# Mutations in a minibinder against a DUF4364 family protein

The starting design was a helical minibinder of 69 residues, modelled against a DUF4364 family protein from the Terrabacteria group.

Target: MINKSLIGSSFETSLRVMLILDELSNFILDEQQLSCIDFIAIYGANFHILDNNLHGNSHLSYSEFSAKSQLVSNSIKLLVIKKYVELIIDDKGYVYKLSENGKQITSKFSNDYSNLYRIALREVLSTFPTLNSYQMKNFIYSTTIQSLED

Starting design: SKRRIIEALRELIRKLENGEMTPDEAWDELFDLGFELEASPEDDEELKEEIAELVEELMEKIRRKAKAQ

The binder sat on a mostly helical surface. From its second helix, Phe31 and Phe35 lay against a largely hydrophobic target patch around Phe11, while Asp28 and Asp32 formed salt bridges with target Lys82. Its third helix covered target Leu6 and Ile7. All structures were computed, and every effect on binding was judged from a predicted interface rather than measured.

## F35Y

Binder Phe35 nestled among target Phe11, Ser14, Leu15, Met18, Leu79, Tyr84 and Phe109. The F35Y complex was predicted to hold together far less tightly than the starting one. The mutant could not be placed reliably, perhaps because this greasy pocket had no room or partner for a hydroxyl.

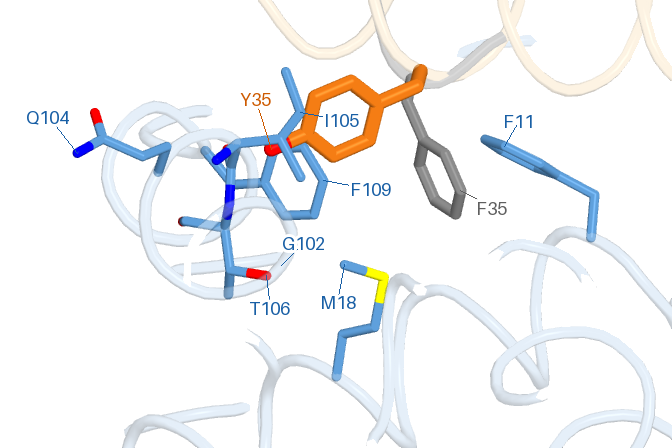
F35Y overlaid on the earlier pose near target Phe11, Met18 and Phe109, with the old side chain gray, the new one orange and target residues blue. Dashes in these pictures mark polar contacts in a single prediction; the text counts only contacts that most of the models share.

## D32E

Binder Asp32 paired with target Lys82 and hydrogen-bonded to Tyr84. With the running best as the baseline, D32E sharply lowered predicted affinity. No dependable binding mode emerged. The charge was unchanged, so the extra methylene may have carried the carboxylate past its partners.

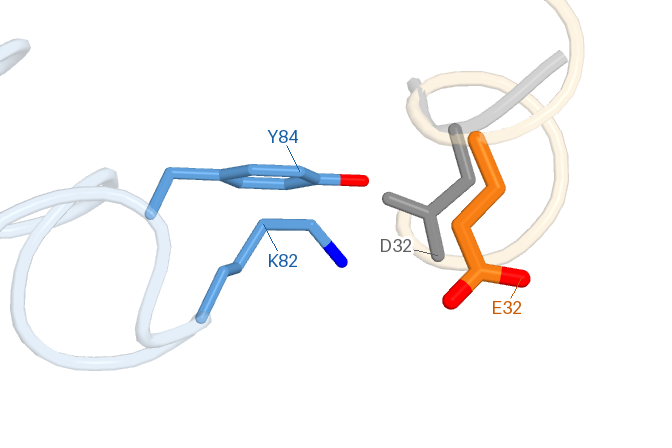
D32E overlaid on the earlier pose beside target Lys82 and Tyr84.

## D32Y

D32Y put an aromatic ring in place of the same link to target Lys82 and Tyr84. The mutant's modelled grip was much looser than before, and its placement was uncertain. Tyrosine cannot form the salt bridge and was probably too bulky for a site suited to a short acid.

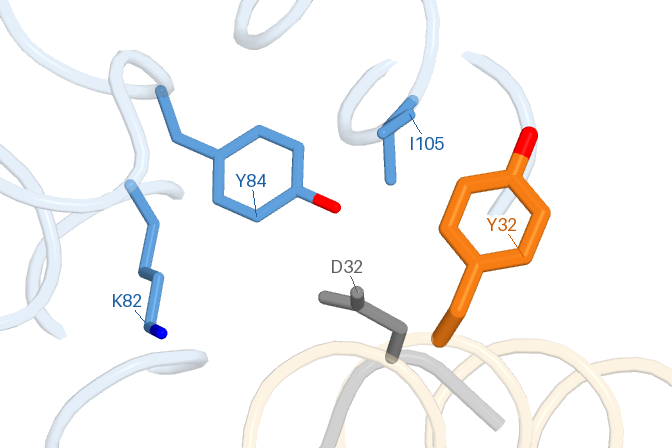
D32Y with target Lys82, Tyr84 and Ile105.

## F31D

Binder Phe31 rested against target Phe11, Ser14, Leu78, Leu79 and Lys82. The F31D complex was predicted to be far weaker than the running best, with no trustworthy pose. Despite the nearby lysine, losing the ring and putting a charge among nonpolar side chains was probably costly.

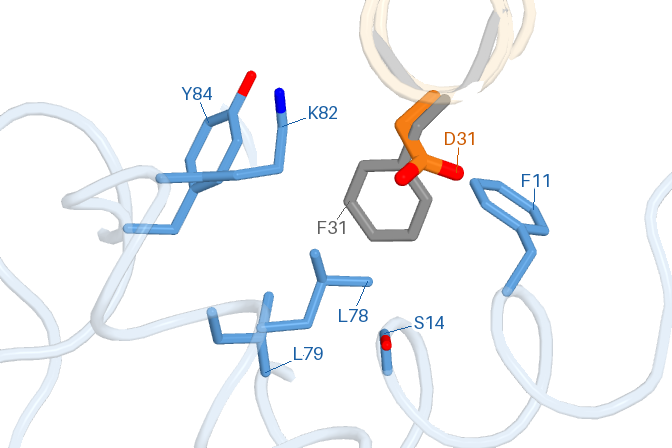
F31D overlaid on the earlier pose among target Phe11, Leu78, Leu79 and Lys82.

## F35G

F35G removed the binder ring that reached target Leu15, Met18 and Phe109. Against the running best, it lowered predicted affinity, and the docking became uncertain. Glycine presumably left the pocket empty, though this cost less than tyrosine had, suggesting that a misfit was worse than a gap.

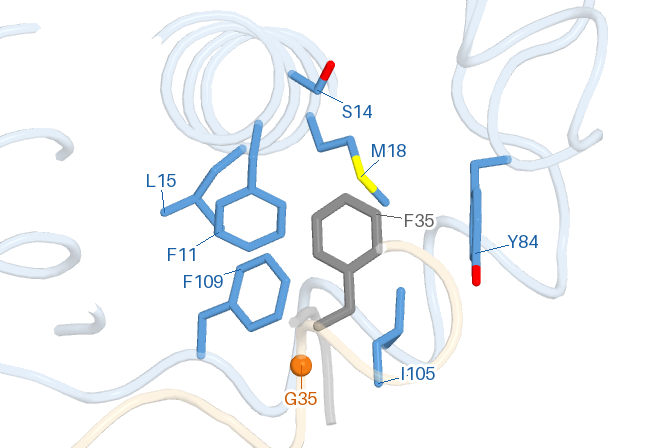
F35G overlaid on the earlier pose near target Phe11, Leu15, Met18 and Phe109.

## A52G

Binder Ala52, in the third helix, only grazed target Leu6. The A52G mutant's computed grip was looser than before, and no reliable pose was found. So faint a contact hardly explained this; glycine's flexibility may have unsettled the helix.

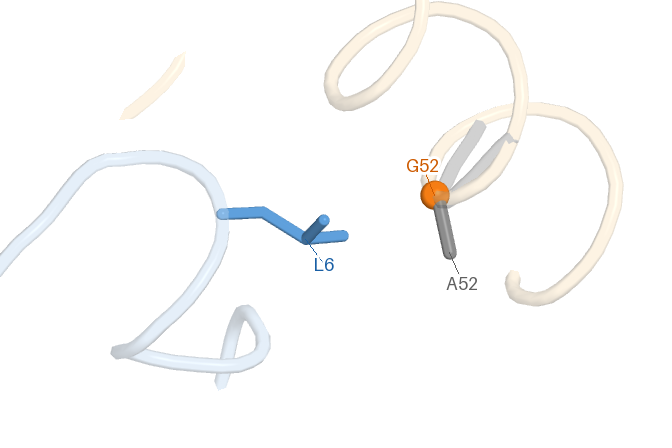
A52G overlaid on the earlier pose next to target Leu6.

## E38D

Binder Glu38 touched target Met1, Phe11, Leu15 and Phe109, and hydrogen-bonded to Asn111 and the Ile2 backbone. The E38D complex was predicted to be much less tight than the running best and had no well-defined pose. Aspartate was probably too short to cross the nonpolar residues and reach the polar partners.

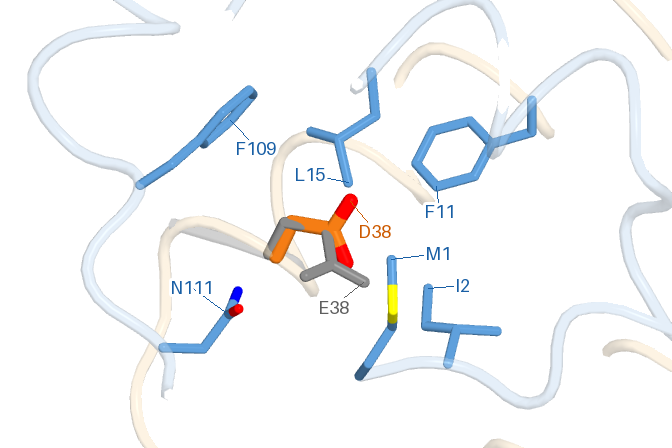
E38D overlaid on the earlier pose near target Met1, Ile2, Phe109 and Asn111.

## K2A

Binder Lys2, in the first helix, had no persistent contact with the target. Relative to the running best, K2A greatly raised predicted affinity, and the mutation was carried forward.

Ala2 made no lasting contact either. Elsewhere, binder Asp28 gained a backbone hydrogen bond with target Lys82, while binder Glu38 let go of target Met1, Phe11 and the Ile2 backbone. These shifts did not clearly explain the gain, which was presumably indirect.

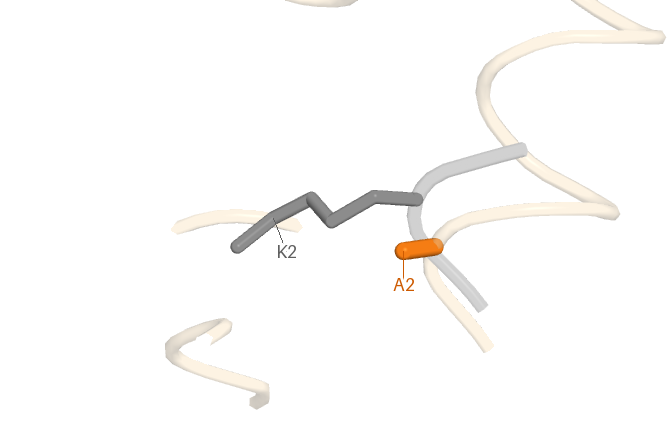
K2A, with no target residue near enough to be drawn.

## E38D on the K2A background

In the new running best, binder Glu38 formed a salt bridge with target Lys4 and still met Leu15, Phe109 and Asn111. With E38D, the predicted grip was far looser than before. The mutant again lacked a credible pose, supporting the idea that glutamate's reach mattered here.

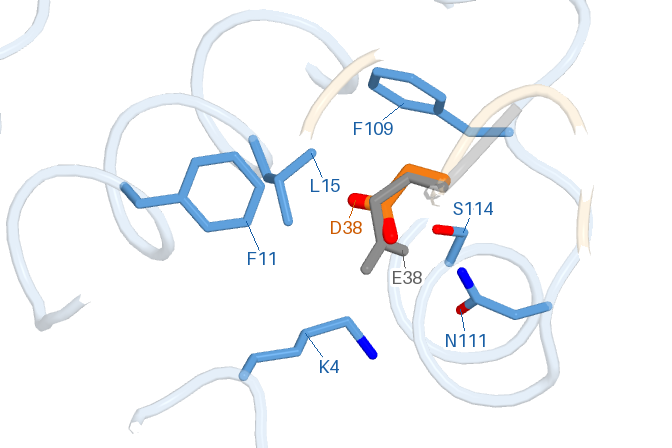
E38D overlaid on the earlier pose near target Lys4, Leu15, Phe109 and Asn111.

## A39V

Binder Ala39 fitted against target Ile105, Lys108 and Phe109. The A39V complex was predicted to be far weaker than the running best, and its arrangement was unresolved. Branched valine likely crowded a spot sized for a methyl group, and it also suits helices less well.

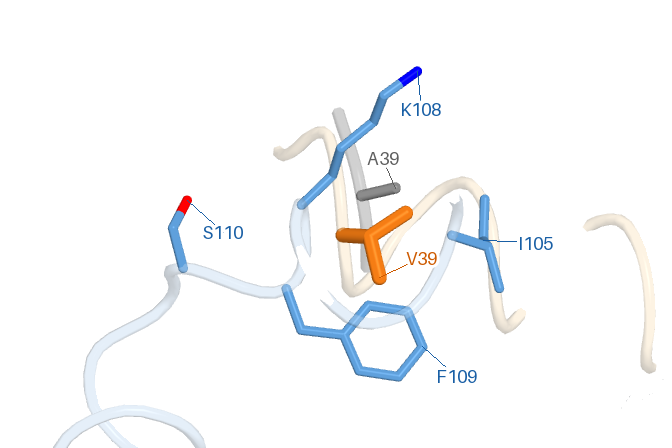
A39V overlaid on the earlier pose beside target Ile105, Lys108 and Phe109.

## E56R

Binder Glu56, in the third helix, leaned on target Leu6. With the running best as the baseline, E56R raised predicted affinity, making K2A+E56R the new running best.

Arg56 also lay against Leu6 and formed no new salt bridge, so the contacts left the gain unexplained. Its longer stem may have covered the leucine better, or it may have eased repulsion within the acid-rich helix.

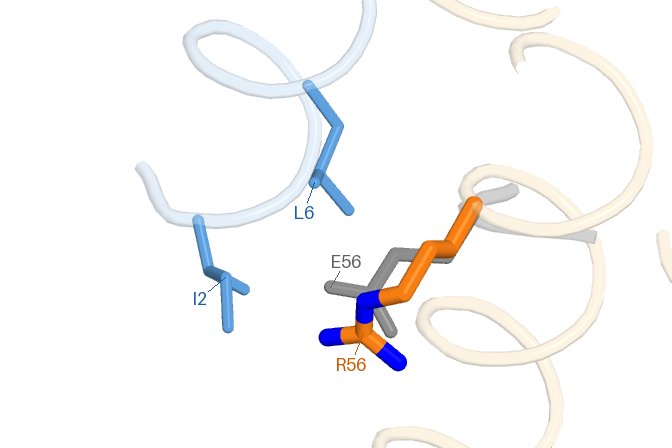
E56R with target Ile2 and Leu6.

## L37I

Binder Leu37 had touched target Ile2 at the start but no longer did so consistently. The L37I mutant's modelled grip was about as tight as before, and the mutation was not kept. Ile37 did reach Ile2, but this peripheral contact apparently added little.

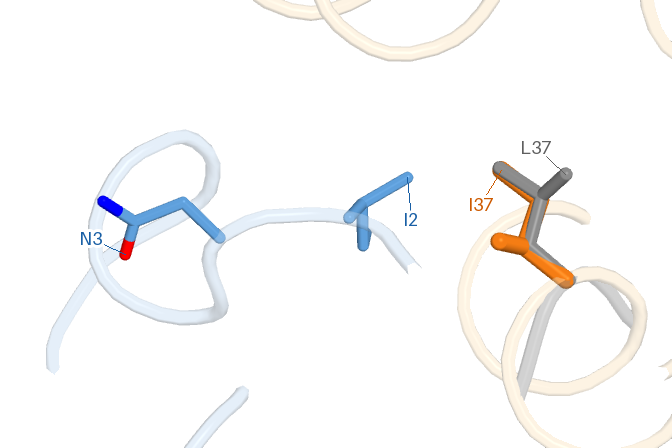
L37I with target Ile2 and Asn3.

## L30F

Binder Leu30, in the second helix, contacted target Ile7. The L30F complex was predicted to be much less tight than the running best. Phe30 still met Ile7, but binder Val55 lost target Leu6. The larger ring may have nudged the third helix out of position.

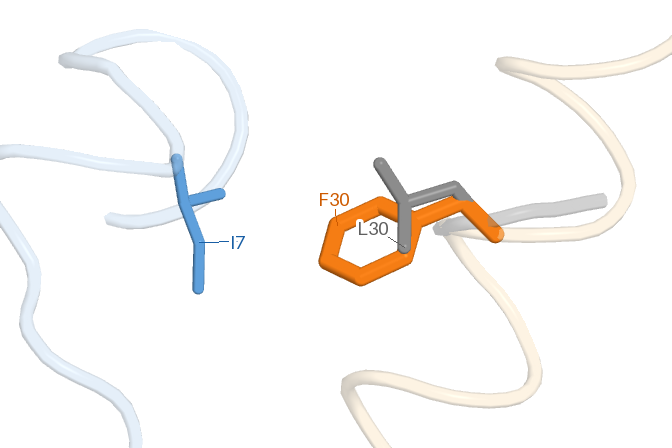
L30F with target Ile7.

## I51G

Binder Ile51, in the third helix, made no regular target contact. Compared with the running best, I51G steeply lowered predicted affinity.

Gly51 also stayed off the target, but the binder shifted. Its Trp27, Leu30 and Phe31 lost target Ser10, Ile7 and Leu79, respectively, while its Met59 picked up Phe11. Isoleucine had probably braced the helices that present the binding face.

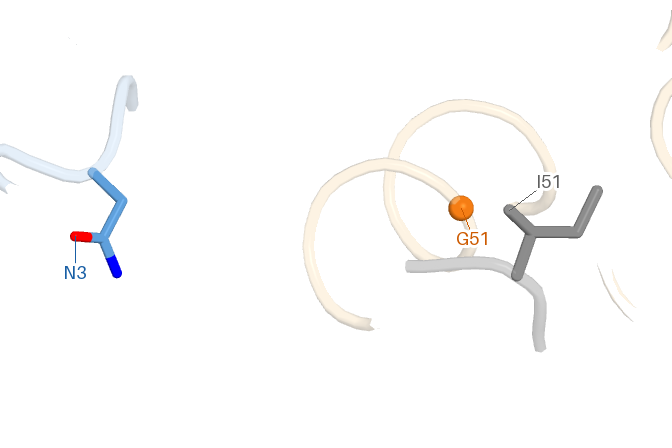
I51G with target Asn3.

## F35D

F35D replaced the binder ring enclosed by target Phe11, Leu15, Met18 and their neighbours with a small acid. The computed grip was far looser than before, with no convincing pose. Aspartate likely both underfilled the pocket and brought charge into it. Like tyrosine, it fared worse than glycine, suggesting that the pocket resisted polar groups.

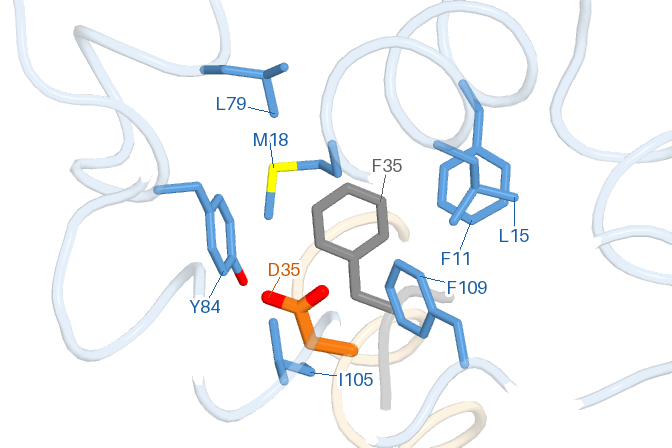
F35D overlaid on the earlier pose among target Phe11, Leu15, Met18 and Phe109.

## D32S

D32S put a small, neutral side chain where binder Asp32 engaged target Lys82 and Tyr84. The complex was predicted to be far weaker than the running best.

Ser32 hydrogen-bonded to Lys82, but the salt bridge and the Tyr84 bond were gone. Binder Phe31 lost target Leu79 and binder Met59 lost Ile7, although binder Glu38 regained Phe11. Taken with D32E and D32Y, this suggested that both charge and length mattered.

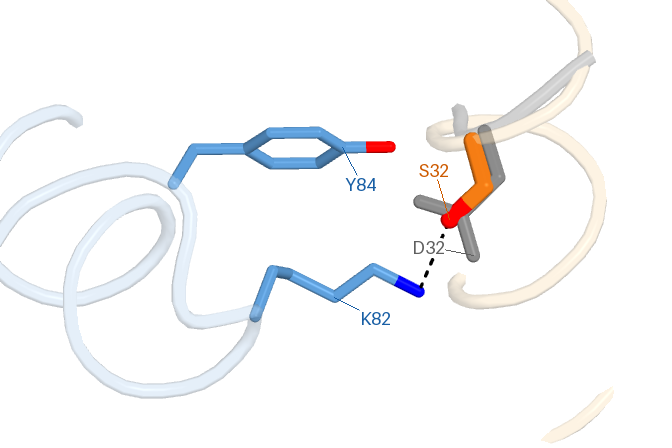
D32S with target Lys82 and Tyr84.

## A52E

Binder Ala52 only brushed target Ile2 and Leu6. With the running best as the baseline, A52E left predicted affinity about level, and it was not adopted.

Glu52 settled against both residues and hydrogen-bonded to the backbone of target Asn3. The cost of partly desolvating its charge may have offset these contacts. Alanine and glutamate both favor helices, which may be why either served better than glycine.

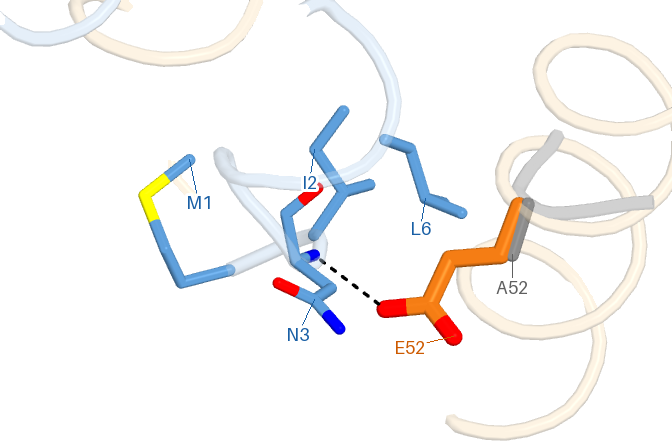
A52E with target Met1, Ile2, Asn3 and Leu6.

## The resulting design

The best design overall was K2A+E56R. It was predicted to bind far more tightly than the start, with a confidently modelled interface.

Final sequence: SARRIIEALRELIRKLENGEMTPDEAWDELFDLGFELEASPEDDEELKEEIAELVRELMEKIRRKAKAQ

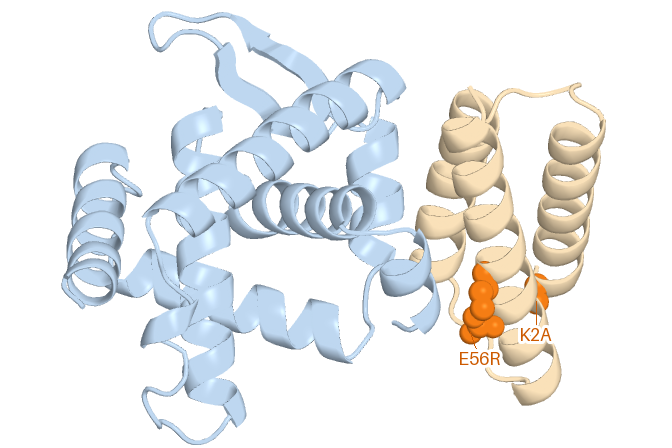
The whole final complex, with the target pale blue, the binder pale orange and the K2A and E56R side chains as orange spheres.

## What the target wants from a binder

The predictions favored an interface carried by the binder's second helix. Phe35 supplied a nonpolar ring for the pocket lined by target Phe11, Leu15, Met18 and Phe109, and Phe31 another against Leu78 and Leu79. Around them, the models preferred a short acid at binder position 32 for target Lys82 and Tyr84, a longer acid at 38 for Lys4 and Asn111, and small alanine at 39 against Ile105. Binder Trp27 and Asp28 also contributed contacts but were never varied.

Beside target Leu6 and Ile7, the predictions favored leucine over phenylalanine at binder position 30 and arginine over glutamate at 56. Away from the interface, alanine was preferred to lysine at position 2, for unclear reasons. Added contacts at 37 and 52 brought no clear predicted benefit.

The models argued against polar groups or a gap at 35, an acid at 31, changing the length of the acids at 32 and 38, losing the charge at 32, extra bulk at 30 or 39, and glycine at 51 or 52.